The target was small ribosomal subunit protein bS16 from the Terrabacteria group.

Target sequence: MAVRIRLKRFGAKKQPSYRFVVADSREARNGKYIEALGYYNPMTEPATIVVDAEKTREWIKNGALPTESVRMLLVRAGIWDQVKGGRREGSPAKAAEMAAPNATATEAGRPPEA

Starting nanobody, numbered sequentially like the target: QVQLVESGGGLVQAGGSLRLSCAASGRTSSLVTMGWFRQAPGKEREFVAAIQSYSGNTYYADSVKGRFTISRDNAKNTVYLQMNSLKPEDTAVYYCAAAKRVYLPPGKEEDYSYWGQGTQVTVSS

The predicted pose of the binder on its target:
């Protein structure tokens, strides 16, 4: 298992927020990740979910494996069926190839803004 | 690039109904949410309704719940807003909008990347 899509926690002790991140399961020991796909804030009412469906589908198509927590949030966001449809061509080797560049992108949970 | 074109606006008496259409063209497969906003003269633009492309989940502003229905025709890349029991306060320019990312809750106009030019709805008393 080489590349995963998982939640990385950010935010204060009593104010958690999370980013959807792509990370190498073997090389992500110190919390580094390759790319952020969005963020999840459970503290807002209703909870805030932001996720890039096209990028998420591309990573899954190329073999990245979402954790159960990520999958459940993608279902809640209404895009799981769209993004899981890319799995047909996915392989761990292809996702690892996509992951070979720089593993640090700490700004990658923020929405693109003008 | 995506282009959105609204149609179906017009003049209608209070209590009446109207159906707005929004046709999307271009790279529409990248769109994950489409919705409607409206702006009355002298007021800020406000959220009306949204629908997610894959789940079909719908969202409504409180002021229109029970009266308006958003729907989507996947084959035509067209989103509809069925407006029933119209009131004079529904008078506004209605804008179609679309987003490439999921944003929940979907009511913030800054989260939408594509916008139509708007269609006027006037509800007379």
């Amino acid at each position: 298992m080489a590349v995963r899509i998982r939640l990385k926690r950010f935010g204060a002790k009593k104010q958690p927020s999370y980013r959807f991140v792509v990370a190498d399961s073997r090389e992500a020991r110190n919390g580094k990740y390759i790319e952020a796909l969005g963020y999840y804030n459970p503290m807002t009412e209703p909870a805030t979910i932001v996720v890039d469906a096209e990028k998420t589908r591309e990573w899954i198509k190329n073999g990245a494996l979402p954790t159960e927590s990520v999958r459940m949030l993608l279902v809640r966001a209404g895009i799981w069926d769209q993004v899981k449809g890319g799995r047909r061509e996915g392989s761990p080797a292809k996702a690892a190839e996509m992951a070979a560049p720089n593993a640090t992108a700490t700004e990658a949970g923020r929405p693109p803004e003008a | 690039q995506v282009q959105l074109v609204e149609s179906g606006g017009g003049l209608v008496q209070a209590g009446g109904s109207l159906r707005l259409s929004c046709a999307a063209s271009g790279r529409t497969s990248s769109l994950v949410t489409m919705g409607w906003f409206r702006q009355a003269p002298g007021k800020e633009r406000e959220f009306v309704a949204a629908i997610q492309s894959y789940s079909g989940n719908t969202y409504y502003a409180d002021s229109v719940k029970g009266r308006f229905t958003i729907s989507r025709d996947n084959a035509k890349n067209t989103v509809y807003l069925q407006m029933n029991s119209l009131k004079p306060e529904d008078t506004a320019v209605y804008y179609c909008a679309a987003a490439k990312r999921v944003y929940l809750p979907p009511g913030k106009e800054e989260d939408y990347s594509y916008w139509g030019q708007g269609t006027q709805v006037t509800v007379s008393s």

Every structure and binding outcome here came from computation, and none was measured.

The first mutant changed the nanobody's tyrosine 54 to glutamate in CDR2 and proline 105 to leucine in CDR3. Tyr54 had rested against target Gln82, and Pro105 against target Pro46. Predicted binding came out weaker than for the template (the best design so far, here the starting one). The mutant could not be placed reliably on the target, and the loss of either ring might have been responsible.

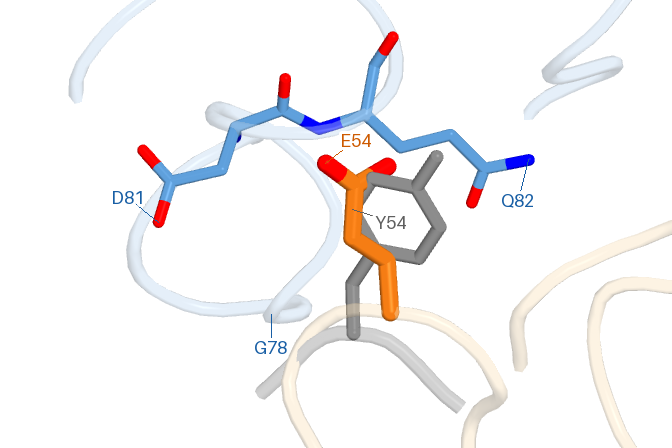
Tyrosine 54 to glutamate near target Gly78, Asp81 and Gln82, with the old side chain gray, the new one orange and target residues blue. Dashes in these pictures mark polar contacts in a single prediction; some don't hold up in repeat predictions, and the text doesn't count them.

The next mutant combined tyrosine 54 to aspartate with valine 102 to threonine in CDR3. Tyr54 had touched target Gln82, while Val102 had shared a backbone hydrogen bond with target Val51 and contacted Val51, Ala77 and Ile79. The modelled interaction lost strength against the template, and its geometry was uncertain. Threonine resembles valine in shape, but its hydroxyl may have suited this hydrophobic patch poorly, and the acid at 54 may also have contributed.

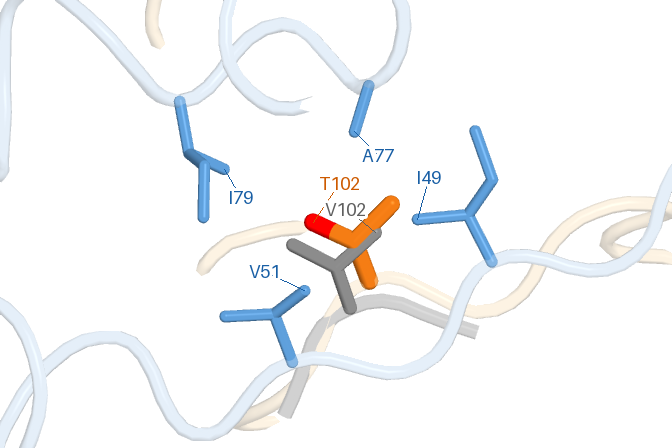
Valine 102 to threonine, with target Ile49, Val51, Ala77 and Ile79.

Asparagine 57 to arginine in CDR2 was paired with arginine 101 to isoleucine in CDR3. Asn57 had made no lasting contact, and Arg101 had lain against target Asp52. The predicted interface was much more stable, and this mutant became the template. Arg57 hydrogen-bonded to the backbone of target Val75 and Arg76, plausibly reaching carbonyls at the helix end that asparagine was too short for. Ile101 kept the Asp52 contact. This mutant alone could not divide the credit.

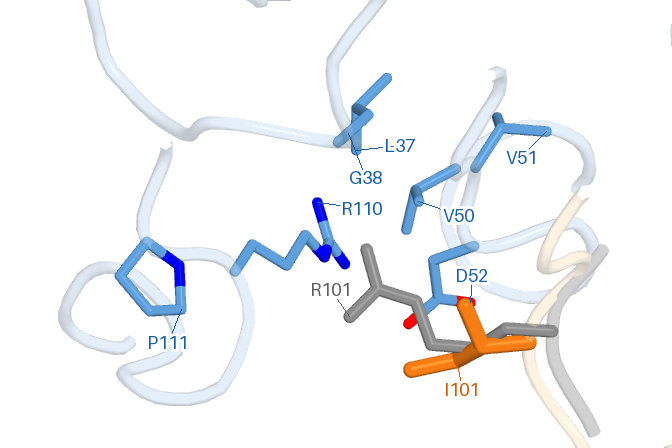
Arginine 101 to isoleucine, with target residues including Leu37, Val50, Val51 and Asp52.

Glutamine 52 to arginine in CDR2 came with arginine 57 back to asparagine. Gln52 had hydrogen-bonded to the backbone of target Ala77, and Arg57 to that of Val75 and Arg76. These changes were expected to weaken binding sharply. No dependable complex emerged, perhaps because both polar anchors on the target helix had been altered at once.

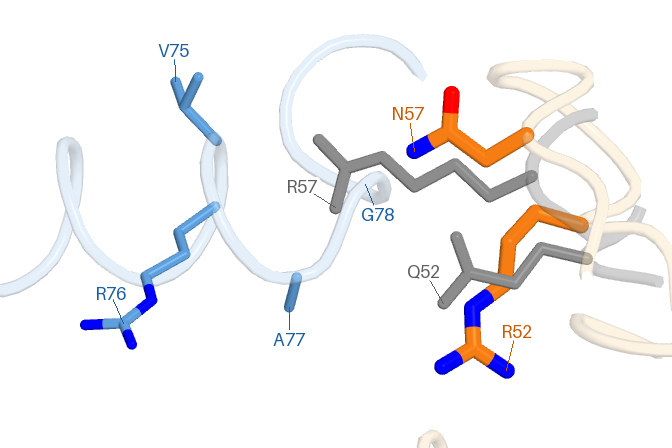
Arginine 57 to asparagine and glutamine 52 to arginine, with target Val75, Arg76, Ala77 and Gly78.

Glutamine 52 to arginine was then combined with isoleucine 101 back to arginine, replacing the residues that met the target's Ala77 backbone and Asp52. Computed binding came out far weaker than for the template, and the nanobody's position was unresolved. Keeping Arg57 was evidently not enough to offset the pair.

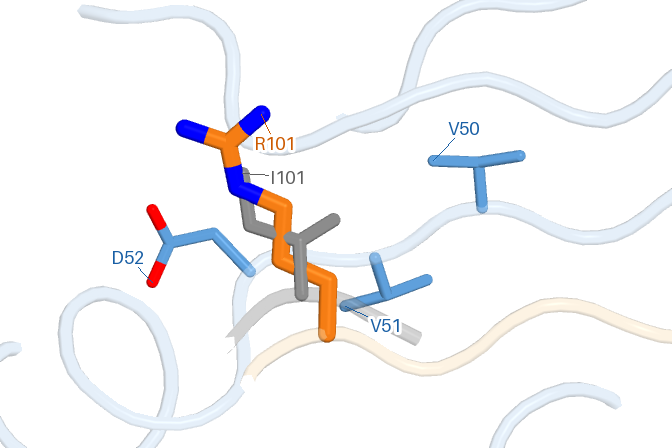
Isoleucine 101 to arginine, with target Val50, Val51 and Asp52.

Within CDR3, lysine 100 to aspartate accompanied leucine 104 to threonine. Lys100 had no regular partner, whereas Leu104 had shared a backbone hydrogen bond with target Ile49 and leaned on Ile49 and Ala77. The predicted interaction lost much of the template's strength. Without a trustworthy model the cause stayed open, although a short, polar threonine would probably cover those nonpolar residues less well.

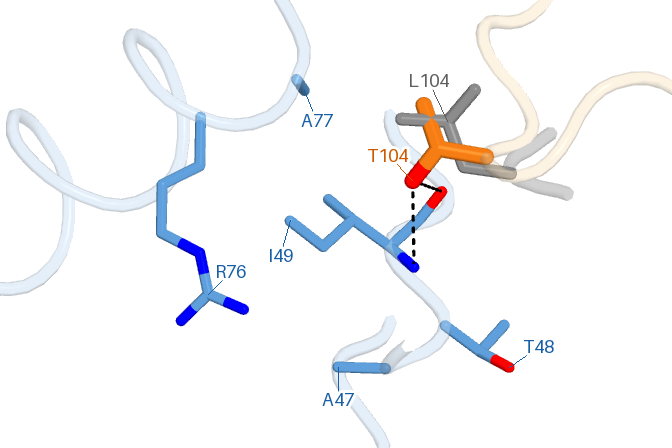
Leucine 104 to threonine, with target residues including Ile49, Arg76 and Ala77.

Another mutant carried valine 102 to glycine and leucine 104 to isoleucine. The old residues had paired with the target strand through backbone hydrogen bonds to Val51 and Ile49, with Val102 also touching Val51 and Ile79, and Leu104 touching Ile49 and Ala77. The modelled interface was much less stable and had no well-defined arrangement. Glycine removes a side chain and loosens the backbone, while isoleucine branches closer to the backbone than leucine, so either could have upset the pairing.

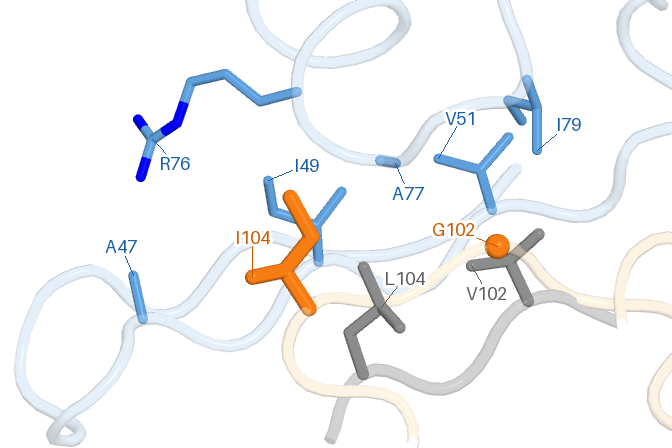
Leucine 104 to isoleucine and valine 102 to glycine, with target residues including Ile49, Val51, Ala77 and Ile79.

Serine 55 to threonine in CDR2 was joined by tyrosine 103 to threonine in CDR3. Ser55 had sat against target Gly78, and Tyr103 against target Val50. Binding was predicted to fall well below the template's. Both threonines kept those partners, but Arg57 lost its hydrogen bond to target Val75. Threonine may have buried less of Val50 than the aromatic ring had, though the two changes were not separated.

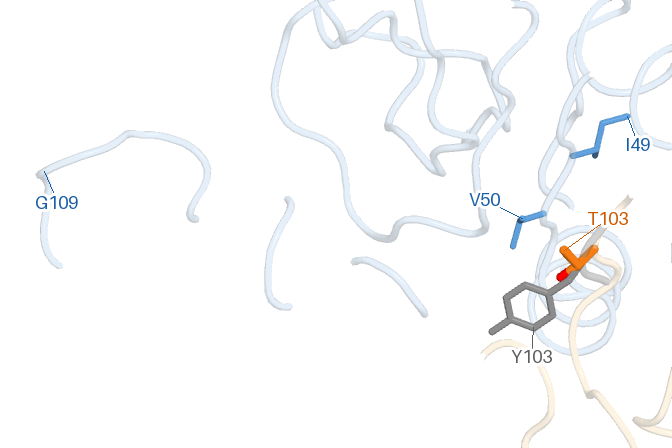
Tyrosine 103 to threonine, with target Ile49, Val50 and Gly109.

Serine 55 to phenylalanine was tried with lysine 100 to arginine. Ser55 had contacted target Gly78, and Lys100 had held no persistent contact. Predicted binding came out much weaker than for the template, with no reliable placement. The change at 100 preserved the charge, so crowding by the phenyl ring near Gly78 was a plausible but unproven cause.

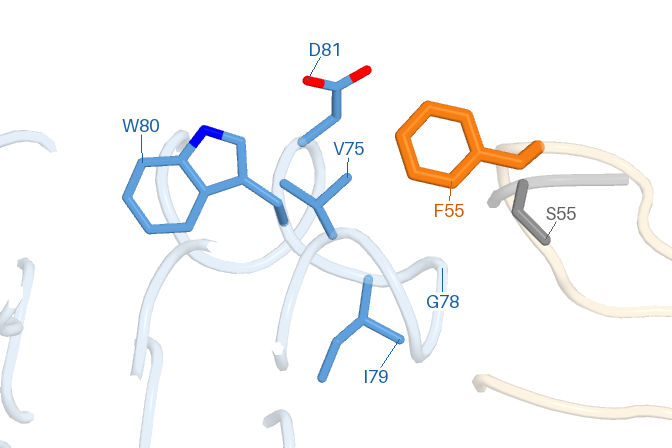
Serine 55 to phenylalanine, with target Val75 and Gly78 through Asp81.

Serine 30 to arginine in CDR1 was combined with serine 55 to threonine. Ser30 had only grazed target Glu54, and Ser55 had bordered target Gly78. The computed interaction lost strength against the template. Arg30 lay against Glu54 and formed a salt bridge with it, and Thr55 still met Gly78, so the contacts did not explain the decline.

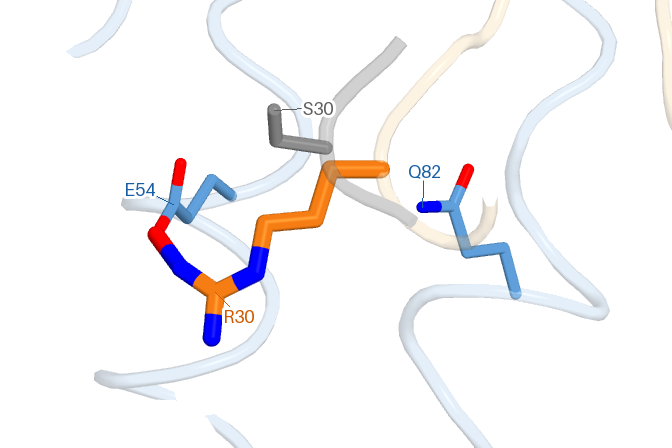
Serine 30 to arginine, with target Glu54 and Gln82.

Leucine 104 to histidine was made alone, at the residue that had bonded to the target's Ile49 backbone and touched Ile49 and Ala77. The predicted interface was far less stable, and the binding mode was uncertain. A flat, polar ring probably fitted this nonpolar spot poorly. Leucine thus mattered here, as the earlier paired changes had suggested.

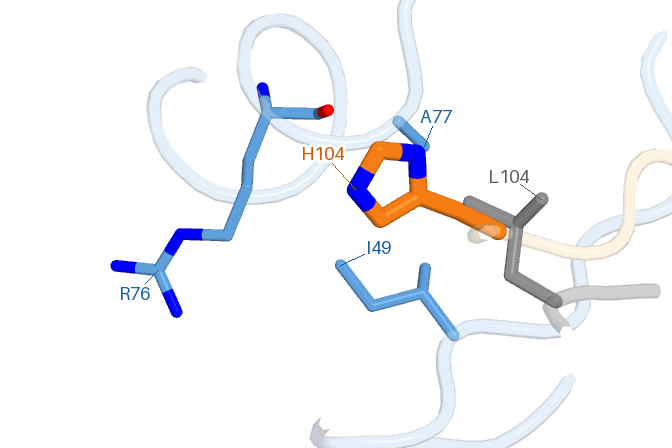
Leucine 104 to histidine, with target Ile49, Arg76 and Ala77.

Serine 55 to valine came with glutamate 109 to proline in CDR3. Ser55 had adjoined target Gly78, while Glu109 had no stable contact. Binding was expected to improve, and the mutant became the template, carrying Arg57 and Ile101 forward too. Val55 stayed against Gly78, Pro109 found no steady partner, and Arg57 gave up its bond to target Val75 while keeping the one to Arg76. The contacts offered no clear explanation. Valine may have made a better nonpolar fit, or proline may have stiffened the loop.

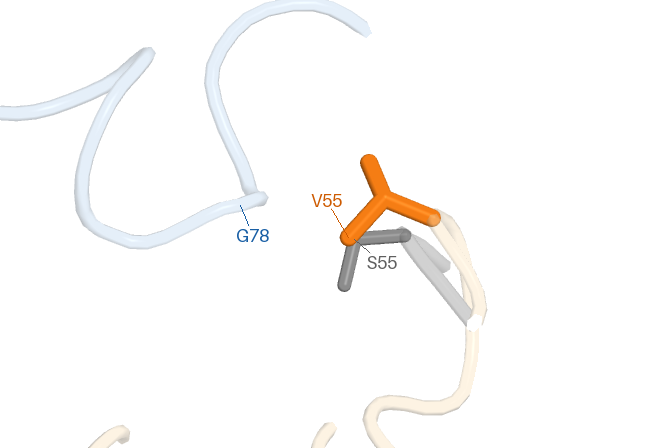
Serine 55 to valine, with target Gly78.

Glutamine 52 to threonine altered only the residue that had hydrogen-bonded to the target's Ala77 backbone. Modelled binding came out far weaker than for the template. Thr52 just brushed target Ala77 and Gly78 and made no such bond, probably because its side chain was too short.

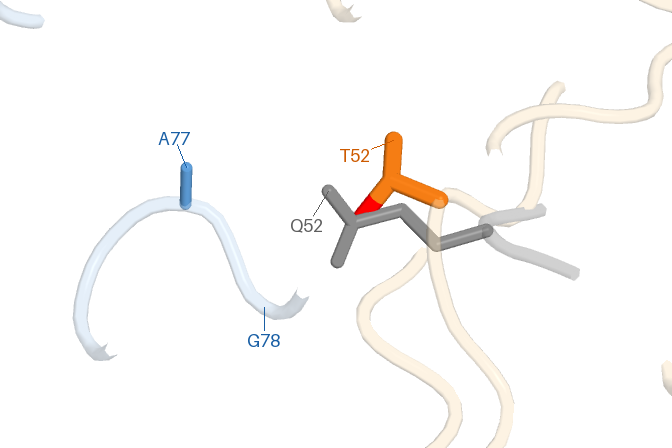
Glutamine 52 to threonine, with target Ala77 and Gly78.

Valine 102 to leucine was also a single change. Val102 had bonded to the target's Val51 backbone and nestled against Val51 and Ile79. The predicted interaction gained strength over the template, and Leu102 was carried forward. It kept the backbone bond and the Ile79 contact but no longer pressed against Val51. The longer side chain may have fitted Ile79 better, although the contacts alone did not show why.

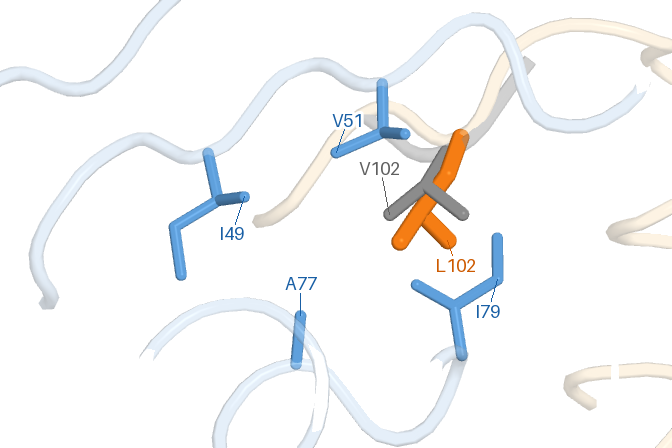
Valine 102 to leucine, with target Ile49, Val51, Ala77 and Ile79.

Proline 105 to asparagine replaced the ring that had rested on target Pro46. The computed interface was much less stable, and the mutant had no convincing placement. Proline probably supplied both a nonpolar contact and a backbone constraint beside the paired strand, a reading that also fitted the earlier mutant containing Leu105.

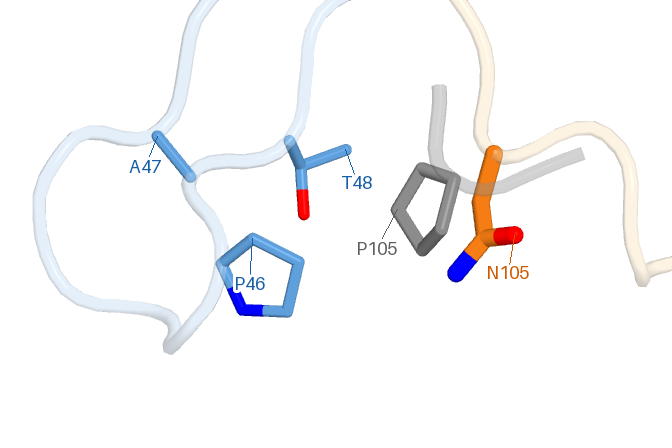
Proline 105 to asparagine, laid onto the earlier design's pose, with target Pro46, Ala47 and Thr48.

Isoleucine 101 to arginine was next made alone, at the residue lying against target Asp52. Binding was predicted to weaken greatly. Yet Arg101 formed a salt bridge with Asp52, and Leu102 regained contact with target Val51. These additions did not account for the result, but a compact hydrophobic side chain may have fitted better than a long, charged one that is costly to strip of water. This supported a real share for Ile101 in the earlier gain.

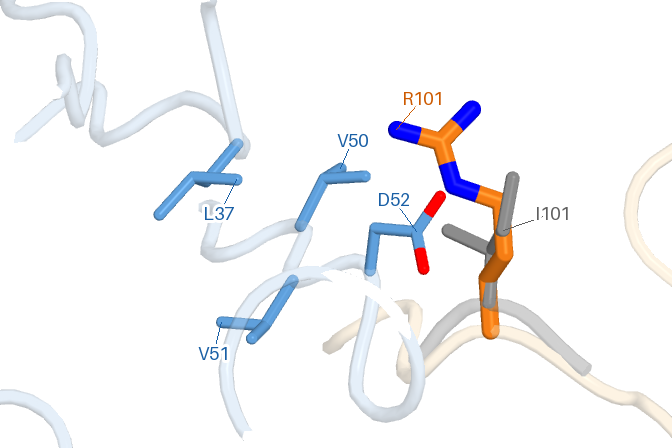
Isoleucine 101 to arginine, with target Leu37, Val50, Val51 and Asp52.

Glutamine 52 to arginine and arginine 57 to asparagine were repeated on the current template, where the old residues bonded to the target backbone at Ala77 and Arg76, respectively. Predicted binding came out far weaker. Arg52 hydrogen-bonded to the backbone of target Ala77 and Gly78 and also to Gln82, while Asn57 had no consistent contact. The new bonds apparently did not make up for losing Arg57, or for accommodating a larger, charged residue at 52.

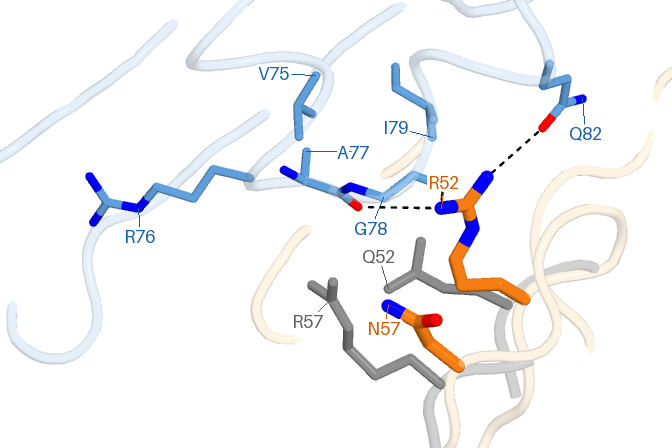
Glutamine 52 to arginine and arginine 57 to asparagine, with target Val75 through Ile79 and Gln82.

Isoleucine 101 to arginine was paired with leucine 102 to valine, restoring both starting residues. Ile101 had touched target Asp52, and Leu102 had met the target's Val51 backbone and Ile79. The modelled interaction lost considerable strength against the template. Arg101 contacted Asp52 without a salt bridge, and Val102 kept the backbone bond and touched both Val51 and Ile79. The decline agreed with the single changes at each position.

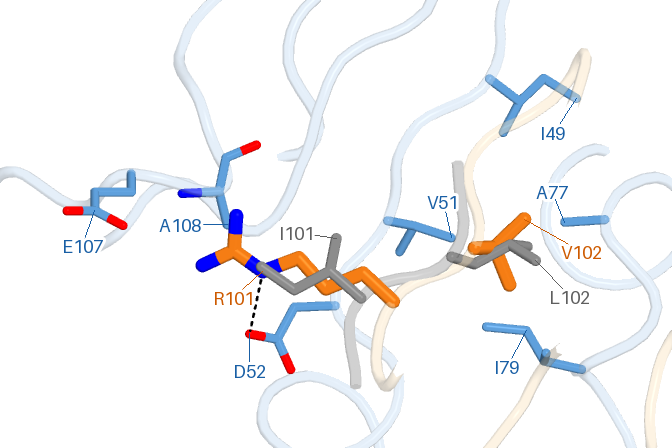
Leucine 102 to valine and isoleucine 101 to arginine, with target residues including Val51, Asp52, Ala77 and Ile79.

Tyrosine 103 to tryptophan was combined with leucine 104 to arginine. Tyr103 had covered target Val50, and Leu104 had bonded to the target's Ile49 backbone and touched Ala77. The predicted interface was far less stable, and its structure remained in doubt. A charge at the nonpolar 104 site was a likely problem, so tryptophan could not be judged separately.

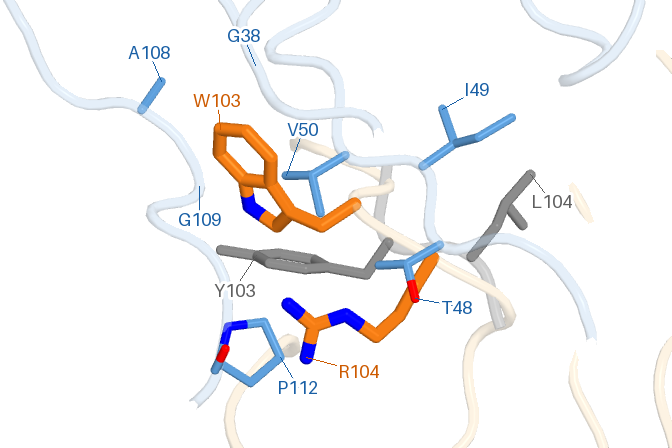
Leucine 104 to arginine and tyrosine 103 to tryptophan, laid onto the earlier design's pose, with target residues including Thr48, Ile49 and Val50.

The best design overall carried Val55, Arg57, Ile101, Leu102 and Pro109. It was predicted to bind far better than the starting nanobody, with a confidently modelled interface.

Final sequence: QVQLVESGGGLVQAGGSLRLSCAASGRTSSLVTMGWFRQAPGKEREFVAAIQSYVGRTYYADSVKGRFTISRDNAKNTVYLQMNSLKPEDTAVYYCAAAKILYLPPGKPEDYSYWGQGTQVTVSS

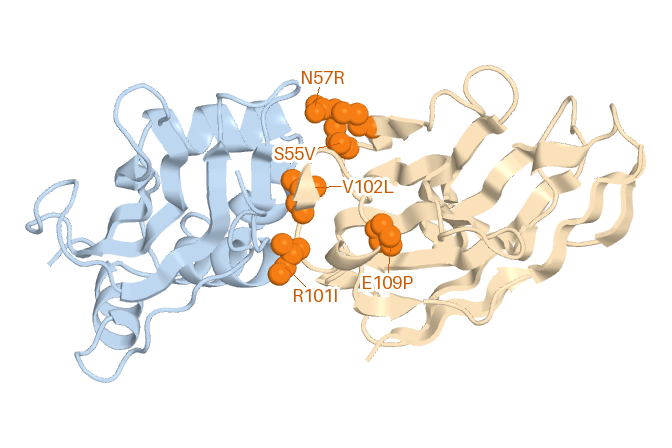
The final complex, with the target pale blue, the nanobody pale orange and side chains that differ from the start as orange spheres.

Against this target, the predictions favored a largely hydrophobic CDR3 running along the strand from Ile49 to Val51, held by backbone hydrogen bonds from nanobody positions 102 and 104. The preferred side chains were isoleucine at 101 beside target Asp52, leucine at 102 against target Ile79, leucine at 104 against target Ala77, and proline at 105 against target Pro46. Tyr103 stayed over target Val50, though it was never changed alone, and CDR1's Val32 also touched target Ile79.

In CDR2, the predictions favored polar side chains long enough to reach the target's helix backbone, with Gln52 bonding to Ala77 and Arg57 to Arg76. Tyr54 remained against target Gln82 and the small, nonpolar Val55 against target Gly78. The individual worth of Tyr54, Val55, Arg57 and CDR3's Pro109 was not established.

The predictions argued against shortening nanobody residue 52, putting polar side chains at 104 or 105, and placing arginine at 101. Mutants with an acid at 54, threonine or glycine at 102, or phenylalanine at 55 also fared poorly, though always alongside another change. Adding salt bridges to target Asp52 or Glu54 brought no predicted gain in the mutants that formed them, and nonpolar fit with backbone hydrogen bonding appeared to matter more.